# Fitting a minibinder to a thioredoxin-like fold

A largely nonpolar helix face, a neighboring strand and the polar loop between them form the surface this 64-residue minibinder covers. The target is a thioredoxin-like fold domain-containing protein from Pseudomonadota. All structures and outcomes here are a model's predictions, not lab measurements.

Target: MYHMPGQTLAKTVAAAALSTTVLWCGMAQAAELVMFEQAGCVYCQRWERDVGALYEKTDEAKALPLRRVDIQQQKMSGIALASPVRFTPTFIVVDNGREIGRITGYSNDNAFWGLLDALAAKLQTAARELNRI

Starting binder: QLSYATWAARLLKMFEDYLELLASGASPEEVRLMRRQLEIYYRLFREEFPGNDFDWIWDFLRSQ

Predicted starting complex, target first:
Amino acid sequence: MYHMPGQTLAKTVAAAALSTTVLWCGMAQAAELVMFEQAGCVYCQRWERDVGALYEKTDEAKALPLRRVDIQQQKMSGIALASPVRFTPTFIVVDNGREIGRITGYSNDNAFWGLLDALAAKLQTAARELNRI
Amino acid sequence: QLSYATWAARLLKMFEDYLELLASGASPEEVRLMRRQLEIYYRLFREEFPGNDFDWIWDFLRSQ
């Protein structure tokens, strides 16, 4: 006689649901590109025209979502900066709230993309070393 | 991961842009910024590819 009803699995679901909500509170410090800017900054406006208008559509933006911060609010940014930001634009590559590197000023788009991709490569190297622990 | 060829092409383009900026009579502030960014990029390139063929770029920059 077949005696095994398959309805004994429902008891374990409730405990797992409470654990998943906590994990998202700590993930706000993922990798990002932080642009320090200010009103009336001519070089910030040039960057926006050349790069910023298209940034969100790039592969770089997928890895490093852009956050804009007014330079006067840098203490409220939540970033462990290697040094104070004194010039706009300044772009900081951030991982887990820590500065990986920065691009001070804006020359042209080739310089910006070259420097950004070089700093992103450093981020990938650091991530690989942590995973080997 | 960026290839050596990609890094090298970008380095050469930045160097050409710097030389054009010098020839254009751009402001000293613009020239200094582009030079500084080129120097930073060269150092990052050298860290990624020790023993590369582009030390002559650094030698040029120091000769100024």
């Amino acid at each position: 006689m077949y005696h095994m009803p398959g309805q004994t699995l429902a008891k374990t679901v409730a405990a797992a649901a409470l654990s998943t909500t906590v994990l998202w509170c700590g993930m706000a410090q993922a990798a990002e590109l932080v642009m320090f800017e200010q009103a009336g900054c001519v070089y910030c406006q040039r960057w926006e025209r050349d790069v910023g208008a298209l940034y969100e559509k790039t592969d770089e933006a997928k890895a490093l979502p852009l956050r804009r911060v007014d330079i006067q609010q840098q203490k409220m940014s939540g970033i462990a900066l290697a040094s104070p930001v004194r010039f706009t634009p300044t772009f900081i590559v951030v991982d887990n709230g820590r500065e990986i590197g920065r691009i001070t000023g804006y020359s042209n788009d080739n310089a910006f993309w070259g420097l950004l991709d070089a700093l992103a490569a450093k981020l990938q190297t650091a991530a690989r070393e942590l995973n080997r622990i | 991961q960026l290839s050596y060829a990609t890094w090298a092409a970008r380095l050469l383009k930045m160097f050409e842009d710097y030389l054009e900026l010098l020839a254009s009579g751009a402001s000293p502030e613009e020239v200094r910024l582009m030079r500084r960014q080129l120097e930073i990029y060269y150092r990052l390139f050298r860290e990624e590819f020790p023993g590369n063929d582009f030390d002559w770029i650094w030698d040029f920059l120091r000769s100024q």

Each mutant is built from the incumbent, the best design so far, and compared with it. Changes carry forward only when a mutant takes over.

## Mutant 1

Would aspartate in place of Gln1, asparagine in place of Met14, leucine in place of Met34 and serine in place of Ile40 hurt the binder's grip?

Prediction: Yes, severely. Met14, Met34 and Ile40 normally cover target Ala111, Ser107 and Leu115. No reliable pose remains, perhaps because asparagine and serine offer less nonpolar surface.

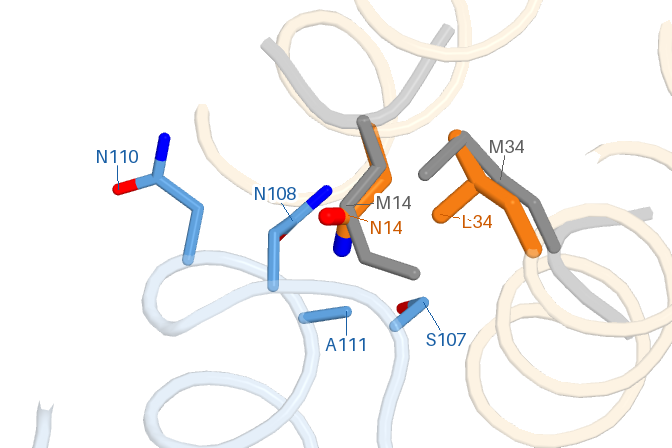
Leu34 and Asn14 (orange, old side chains gray) near target Ser107 and Ala111 (blue). Here and below, any dashes link polar atoms that lie close in one sampled model; a bond that most other predictions lack is treated as absent in the text.

## Mutant 2

Is it worth putting methionine in place of Arg10, arginine in place of Lys13, tyrosine in place of Asp17 and aspartate in place of Leu33?

Prediction: Probably not; binding should fall sharply. Docking becomes uncertain. Methionine cannot reproduce Arg10's salt bridge to target Asp117, one of several possible costs.

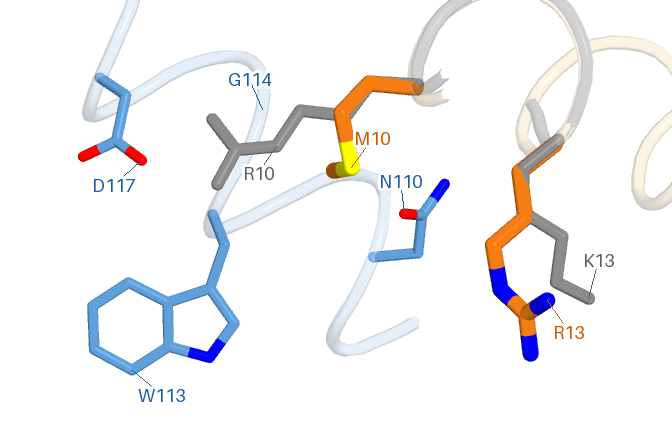
Met10 and Arg13, overlaid on the earlier pose, near target Asn110 and Asp117.

## Mutant 3

Would leucine in place of Gln37 and phenylalanine in place of Tyr41 raise or lower binding?

Prediction: Lower it greatly. Gln37 hydrogen-bonds to target Ser107 and the backbone of Thr104 and Gly105. Leucine's side chain cannot, which may explain the unsettled pose.

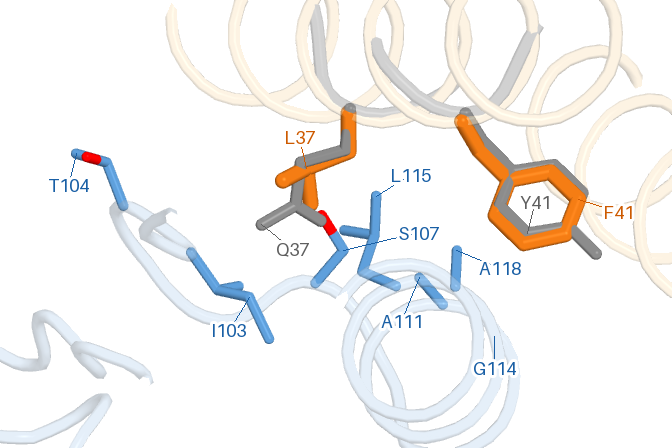
Leu37 and Phe41, overlaid on the earlier pose, near target Thr104 and Leu115.

## Mutant 4

Would isoleucine in place of both Arg10 and Lys13, phenylalanine in place of Glu30 and arginine in place of Tyr41 weaken binding?

Prediction: Yes, greatly. The binder shifts, and none of the new residues holds a steady contact. Losing salt bridges to target Asp117 and Arg46 plausibly contributes.

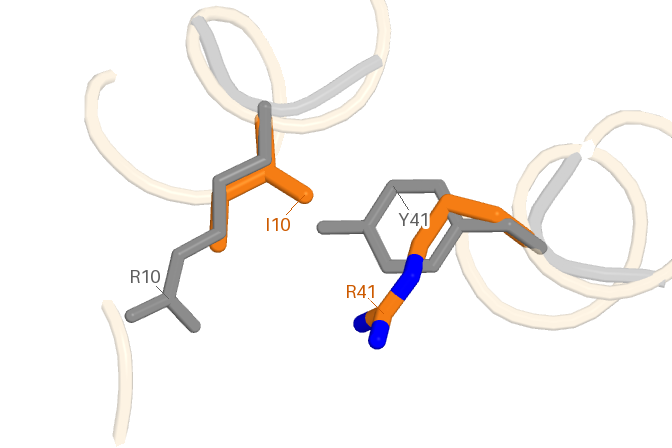
Ile10 and Arg41, with the old binder overlaid on the new pose.

## Mutant 5

Are tyrosine in place of both Gln1 and Leu33, asparagine in place of Gln37 and proline in place of Leu44 worthwhile?

Prediction: Probably not; expect much weaker binding. No convincing pose emerges. Proline may distort the binder's second helix where Leu44 meets target Ala118.

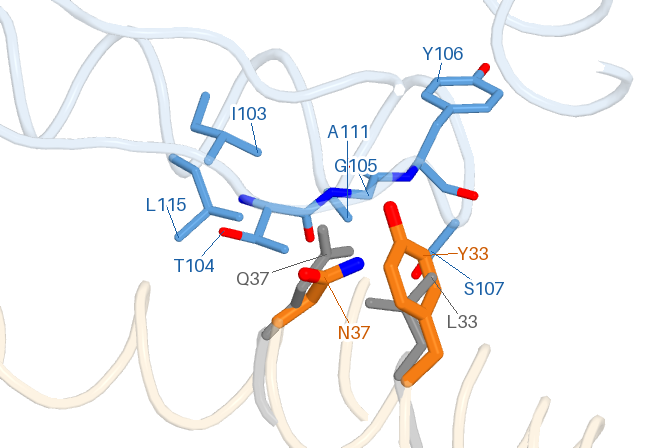
Asn37 and Tyr33, overlaid on the earlier pose, near target Gly105 and Tyr106.

## Mutant 6

Would glutamate in place of both Leu12 and Arg32, leucine in place of Gln37 and tyrosine in place of Phe49 raise or lower binding?

Prediction: Lower it steeply. Placement becomes unclear. Of the replaced residues, only Gln37 steadily touches the target, making its lost hydrogen bonds a suspect, though the binder's fold could also suffer.

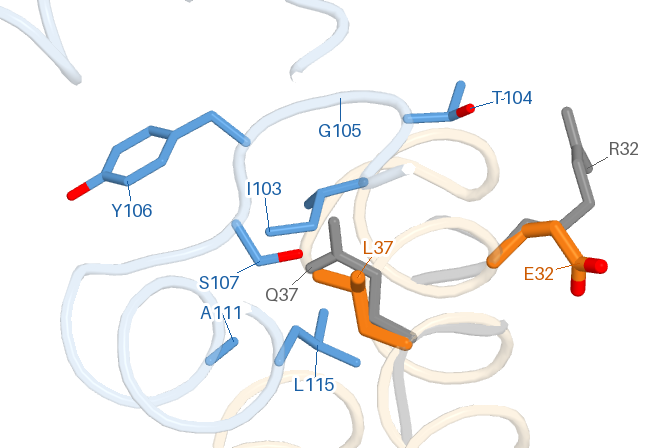
Leu37 and Glu32, overlaid on the earlier pose, with target Thr104 and Ser107.

## Mutant 7

Would lysine in place of Arg10, histidine in place of Asp17, tyrosine in place of Leu33 and valine in place of Ile40 loosen the grip?

Prediction: Yes, drastically. The original contacts include Asp17's hydrogen bond to target Asn108, but without a dependable new pose, no single cause stands out.

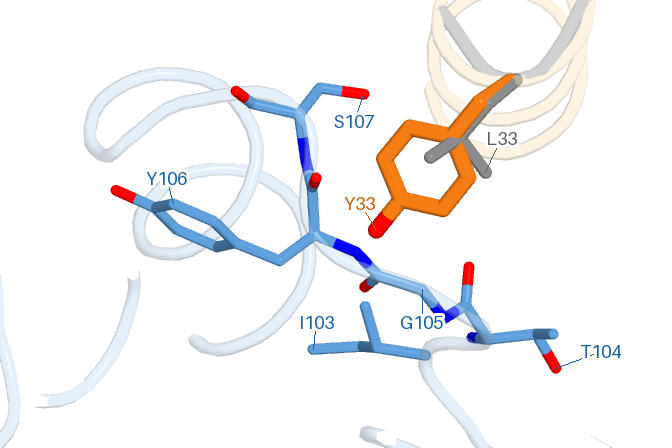
Tyr33, overlaid on the earlier pose, near target Gly105 and Tyr106.

## Mutant 8

Is serine in place of Glu30, with asparagine in place of Gln37, worth trying?

Prediction: Probably not; binding should drop steeply. The model cannot place the binder reliably. Serine forfeits the salt bridge to target Arg46, while asparagine, one carbon shorter than glutamine, may not reach the target backbone.

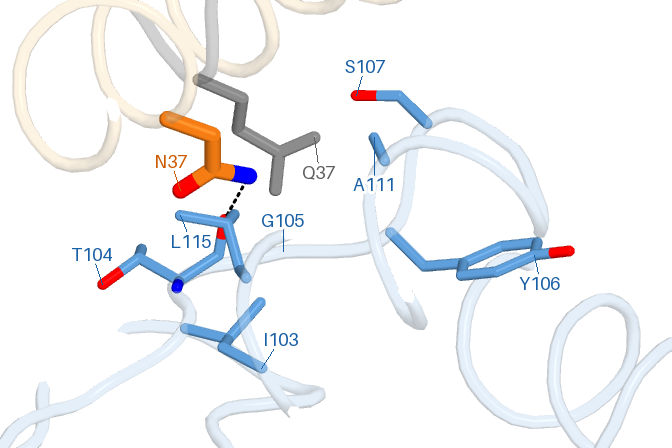
Asn37 near target Thr104, Gly105 and Ser107.

## Mutant 9

Would phenylalanine in place of Trp7, aspartate in place of Leu33, glutamate in place of Ile40 and methionine in place of Leu44 raise or lower binding?

Prediction: Lower it sharply. Leu33 normally rests against target Gly105 and Tyr106, and Ile40 against target Leu115. The cost of burying charges there may explain the doubtful docking.

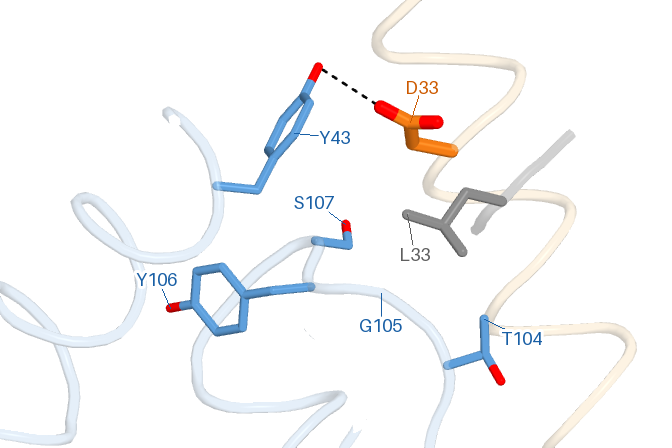
Asp33 near target Tyr43, Gly105 and Tyr106.

## Mutant 10

Would glutamate in place of Gln1 and isoleucine in place of Arg10 hurt binding?

Prediction: Yes, badly. No clear pose survives. Gln1 only grazes the target, so losing Arg10's charge pairing with target Asp117 seems the likelier cause.

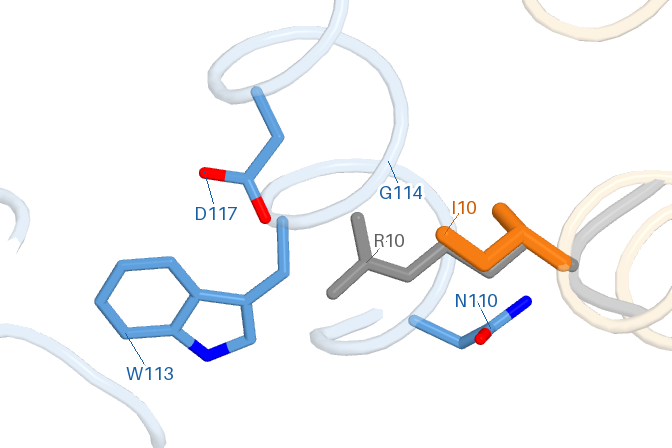
Ile10, overlaid on the earlier pose, near target Gly114 and Asp117.

## Mutant 11

Are glutamine in place of Ile40 and phenylalanine in place of Tyr41 worthwhile?

Prediction: Probably, yes; a large gain is expected. Gln40 keeps the contact with target Leu115 and adds a hydrogen bond to the backbone of target Arg102. Phe41, like tyrosine, covers target Gly114, Leu115 and Ala118, and binder Leu44 now reaches target Leu119.

The new bond is a plausible explanation, although neither change is tested alone. This mutant becomes the incumbent.

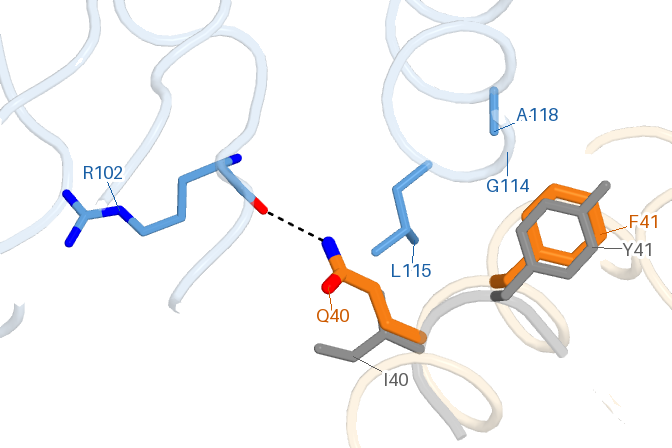
Gln40 and Phe41 near target Arg102, Gly114 and Leu115.

## Mutant 12

Would leucine in place of Arg10, isoleucine in place of Gln40, glutamate in place of Leu44 and aspartate in place of Glu47 raise or lower binding?

Prediction: Lower it greatly. The pose is unresolved, possibly because the changes remove polar links to target Asp117 and Arg102 and put charge beside its nonpolar Ala118 and Leu119.

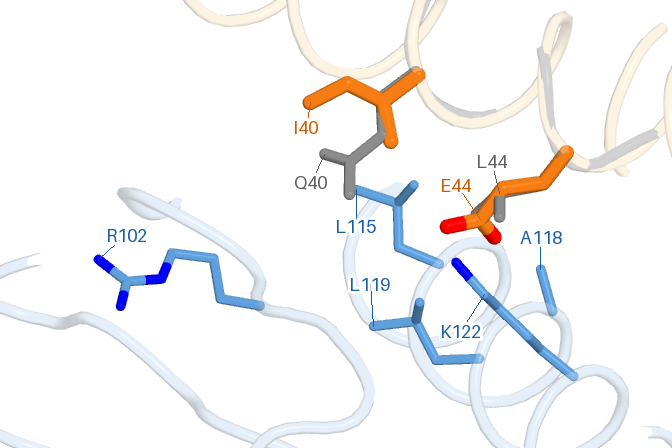
Glu44 and Ile40, overlaid on the earlier pose, near target Arg102 and Leu119.

## Mutant 13

Would phenylalanine in place of Leu2, asparagine in place of Arg10, arginine in place of Gln37 and valine in place of Phe41 weaken the grip?

Prediction: Yes, severely. No trustworthy arrangement appears. Arginine may not fit Gln37's hydrogen-bonding site, and valine probably covers less of the target helix than Phe41.

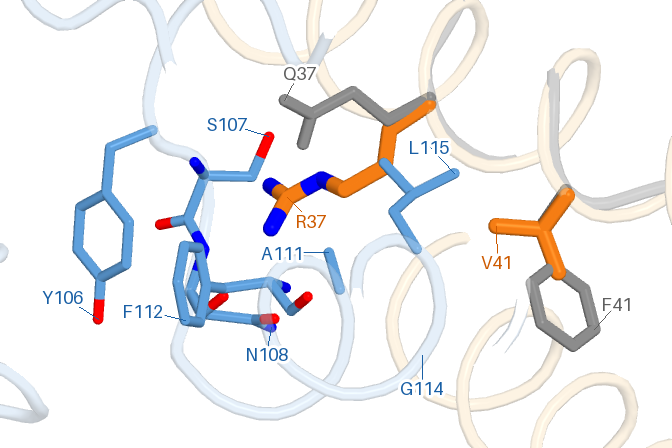
Arg37 and Val41, overlaid on the earlier pose, near target Ser107 and Leu115.

## Mutant 14

Is phenylalanine in place of Leu44, with asparagine in place of Glu47, worth it?

Prediction: Not for binding; little change is expected. Phe44 keeps target Ala118 and Leu119 covered and adds Leu115, while Asn47 loses a glancing contact with target Lys122. Binder Arg10 gains a hydrogen bond to target Trp113's backbone, but binder Leu2 leaves target Asp117. These shifts may cancel, and the incumbent stays.

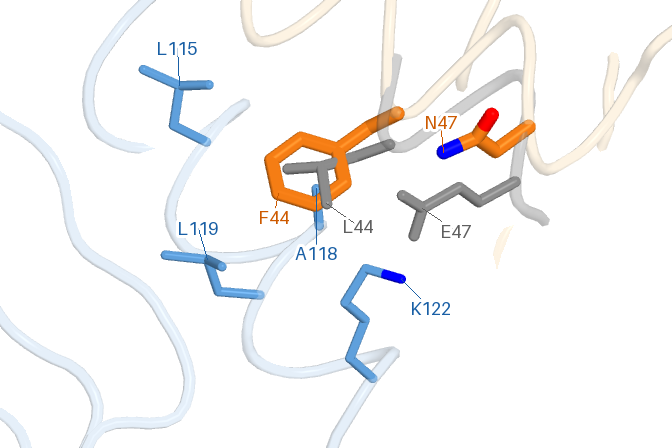
Phe44 and Asn47 with target Ala118, Leu119 and Lys122.

## Mutant 15

Would asparagine in place of Asp17 and tyrosine in place of Gln40 raise or lower binding?

Prediction: Lower it sharply. The incumbent's Asp17 hydrogen-bonds to target Asn108 and Asn110; Asn17 keeps only the latter. Tyr40 still touches target Leu115 but loses the bond to target Arg102. Packing apparently cannot make up for the missing bonds.

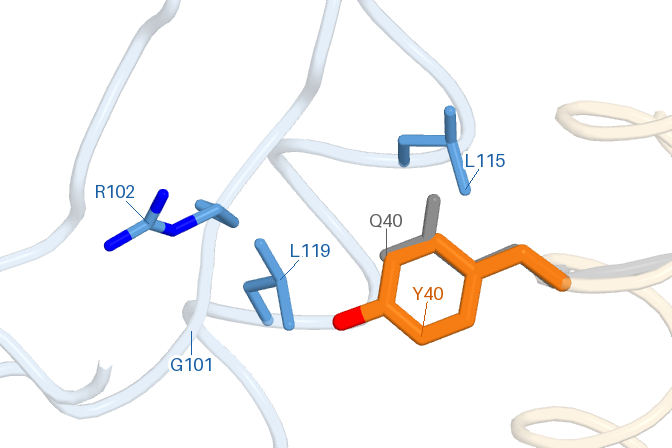
Tyr40 near target Arg102 and Leu115.

## Mutant 16

Would isoleucine in place of both Met34 and Gln37 hurt binding?

Prediction: Yes, greatly. Both original residues contact target Ser107, and the mutant finds no definite pose. Like leucine, isoleucine lacks Gln37's hydrogen-bonding amide, a likely factor.

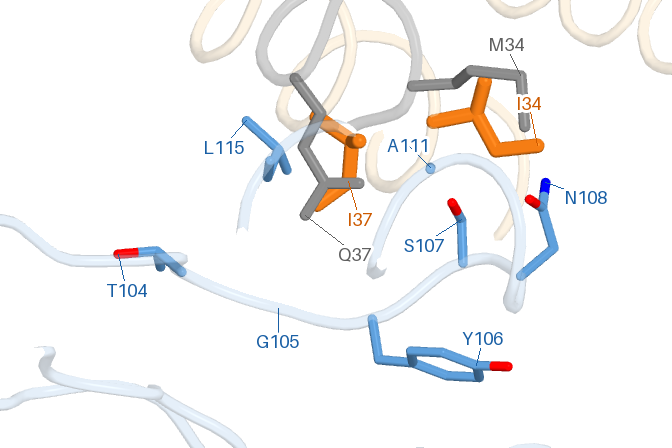
Ile34 and Ile37 near target Gly105 and Ser107.

## Mutant 17

Is it worth giving the binder isoleucine in place of Leu33, leucine in place of Arg43, lysine in place of Arg46 and aspartate in place of Gly51?

Prediction: Probably, yes; binding should improve. Ile33 keeps target Gly105 and trades target Tyr106 for Tyr43 and Phe87. Binder Glu29 now touches both rings and hydrogen-bonds to target Tyr43.

Isoleucine's branching may suit this aromatic patch, though the other changes, which make no steady target contact, could help indirectly. This mutant becomes the incumbent.

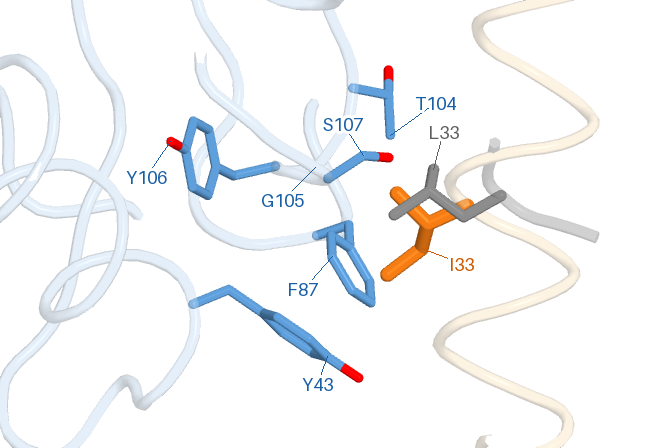
Ile33 near target Tyr43, Phe87 and Gly105.

## What this target wants

Mutant 17, which inherits the changes from mutant 11, is the best overall and is predicted to bind far better than the start.

Final binder: QLSYATWAARLLKMFEDYLELLASGASPEEVRIMRRQLEQFYLLFKEEFPDNDFDWIWDFLRSQ

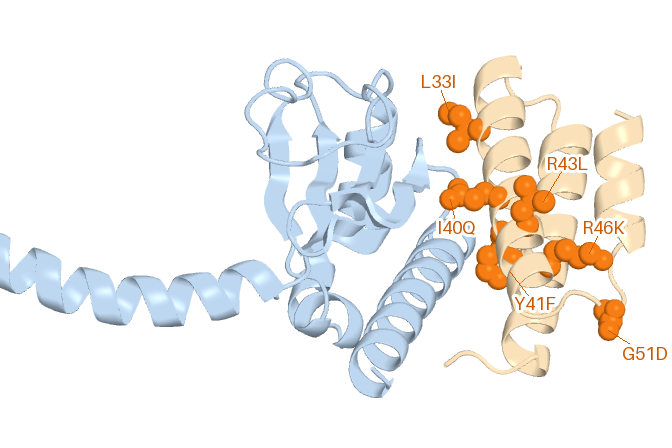
The final complex, with the target pale blue, the binder pale orange and side chains differing from the start as orange spheres.

The predictions favor glutamines at binder positions 37 and 40, where they lie against target Leu115 while hydrogen-bonding to the target backbone. Around them, the favored binder residues are nonpolar: Ile33 at the aromatic patch, and Phe41 and Leu44 on the target helix, with apparent room for a ring at 44.

The predictions also favor keeping binder Arg10 and Glu30 paired with target Asp117 and Arg46, and binder Asp17 bonded to target Asn108. They argue against replacing Gln37 or Arg10, putting acidic residues at binder positions 33, 40 or 44, or placing proline in the second helix. Every mutant combines changes, so these individual preferences remain inferences.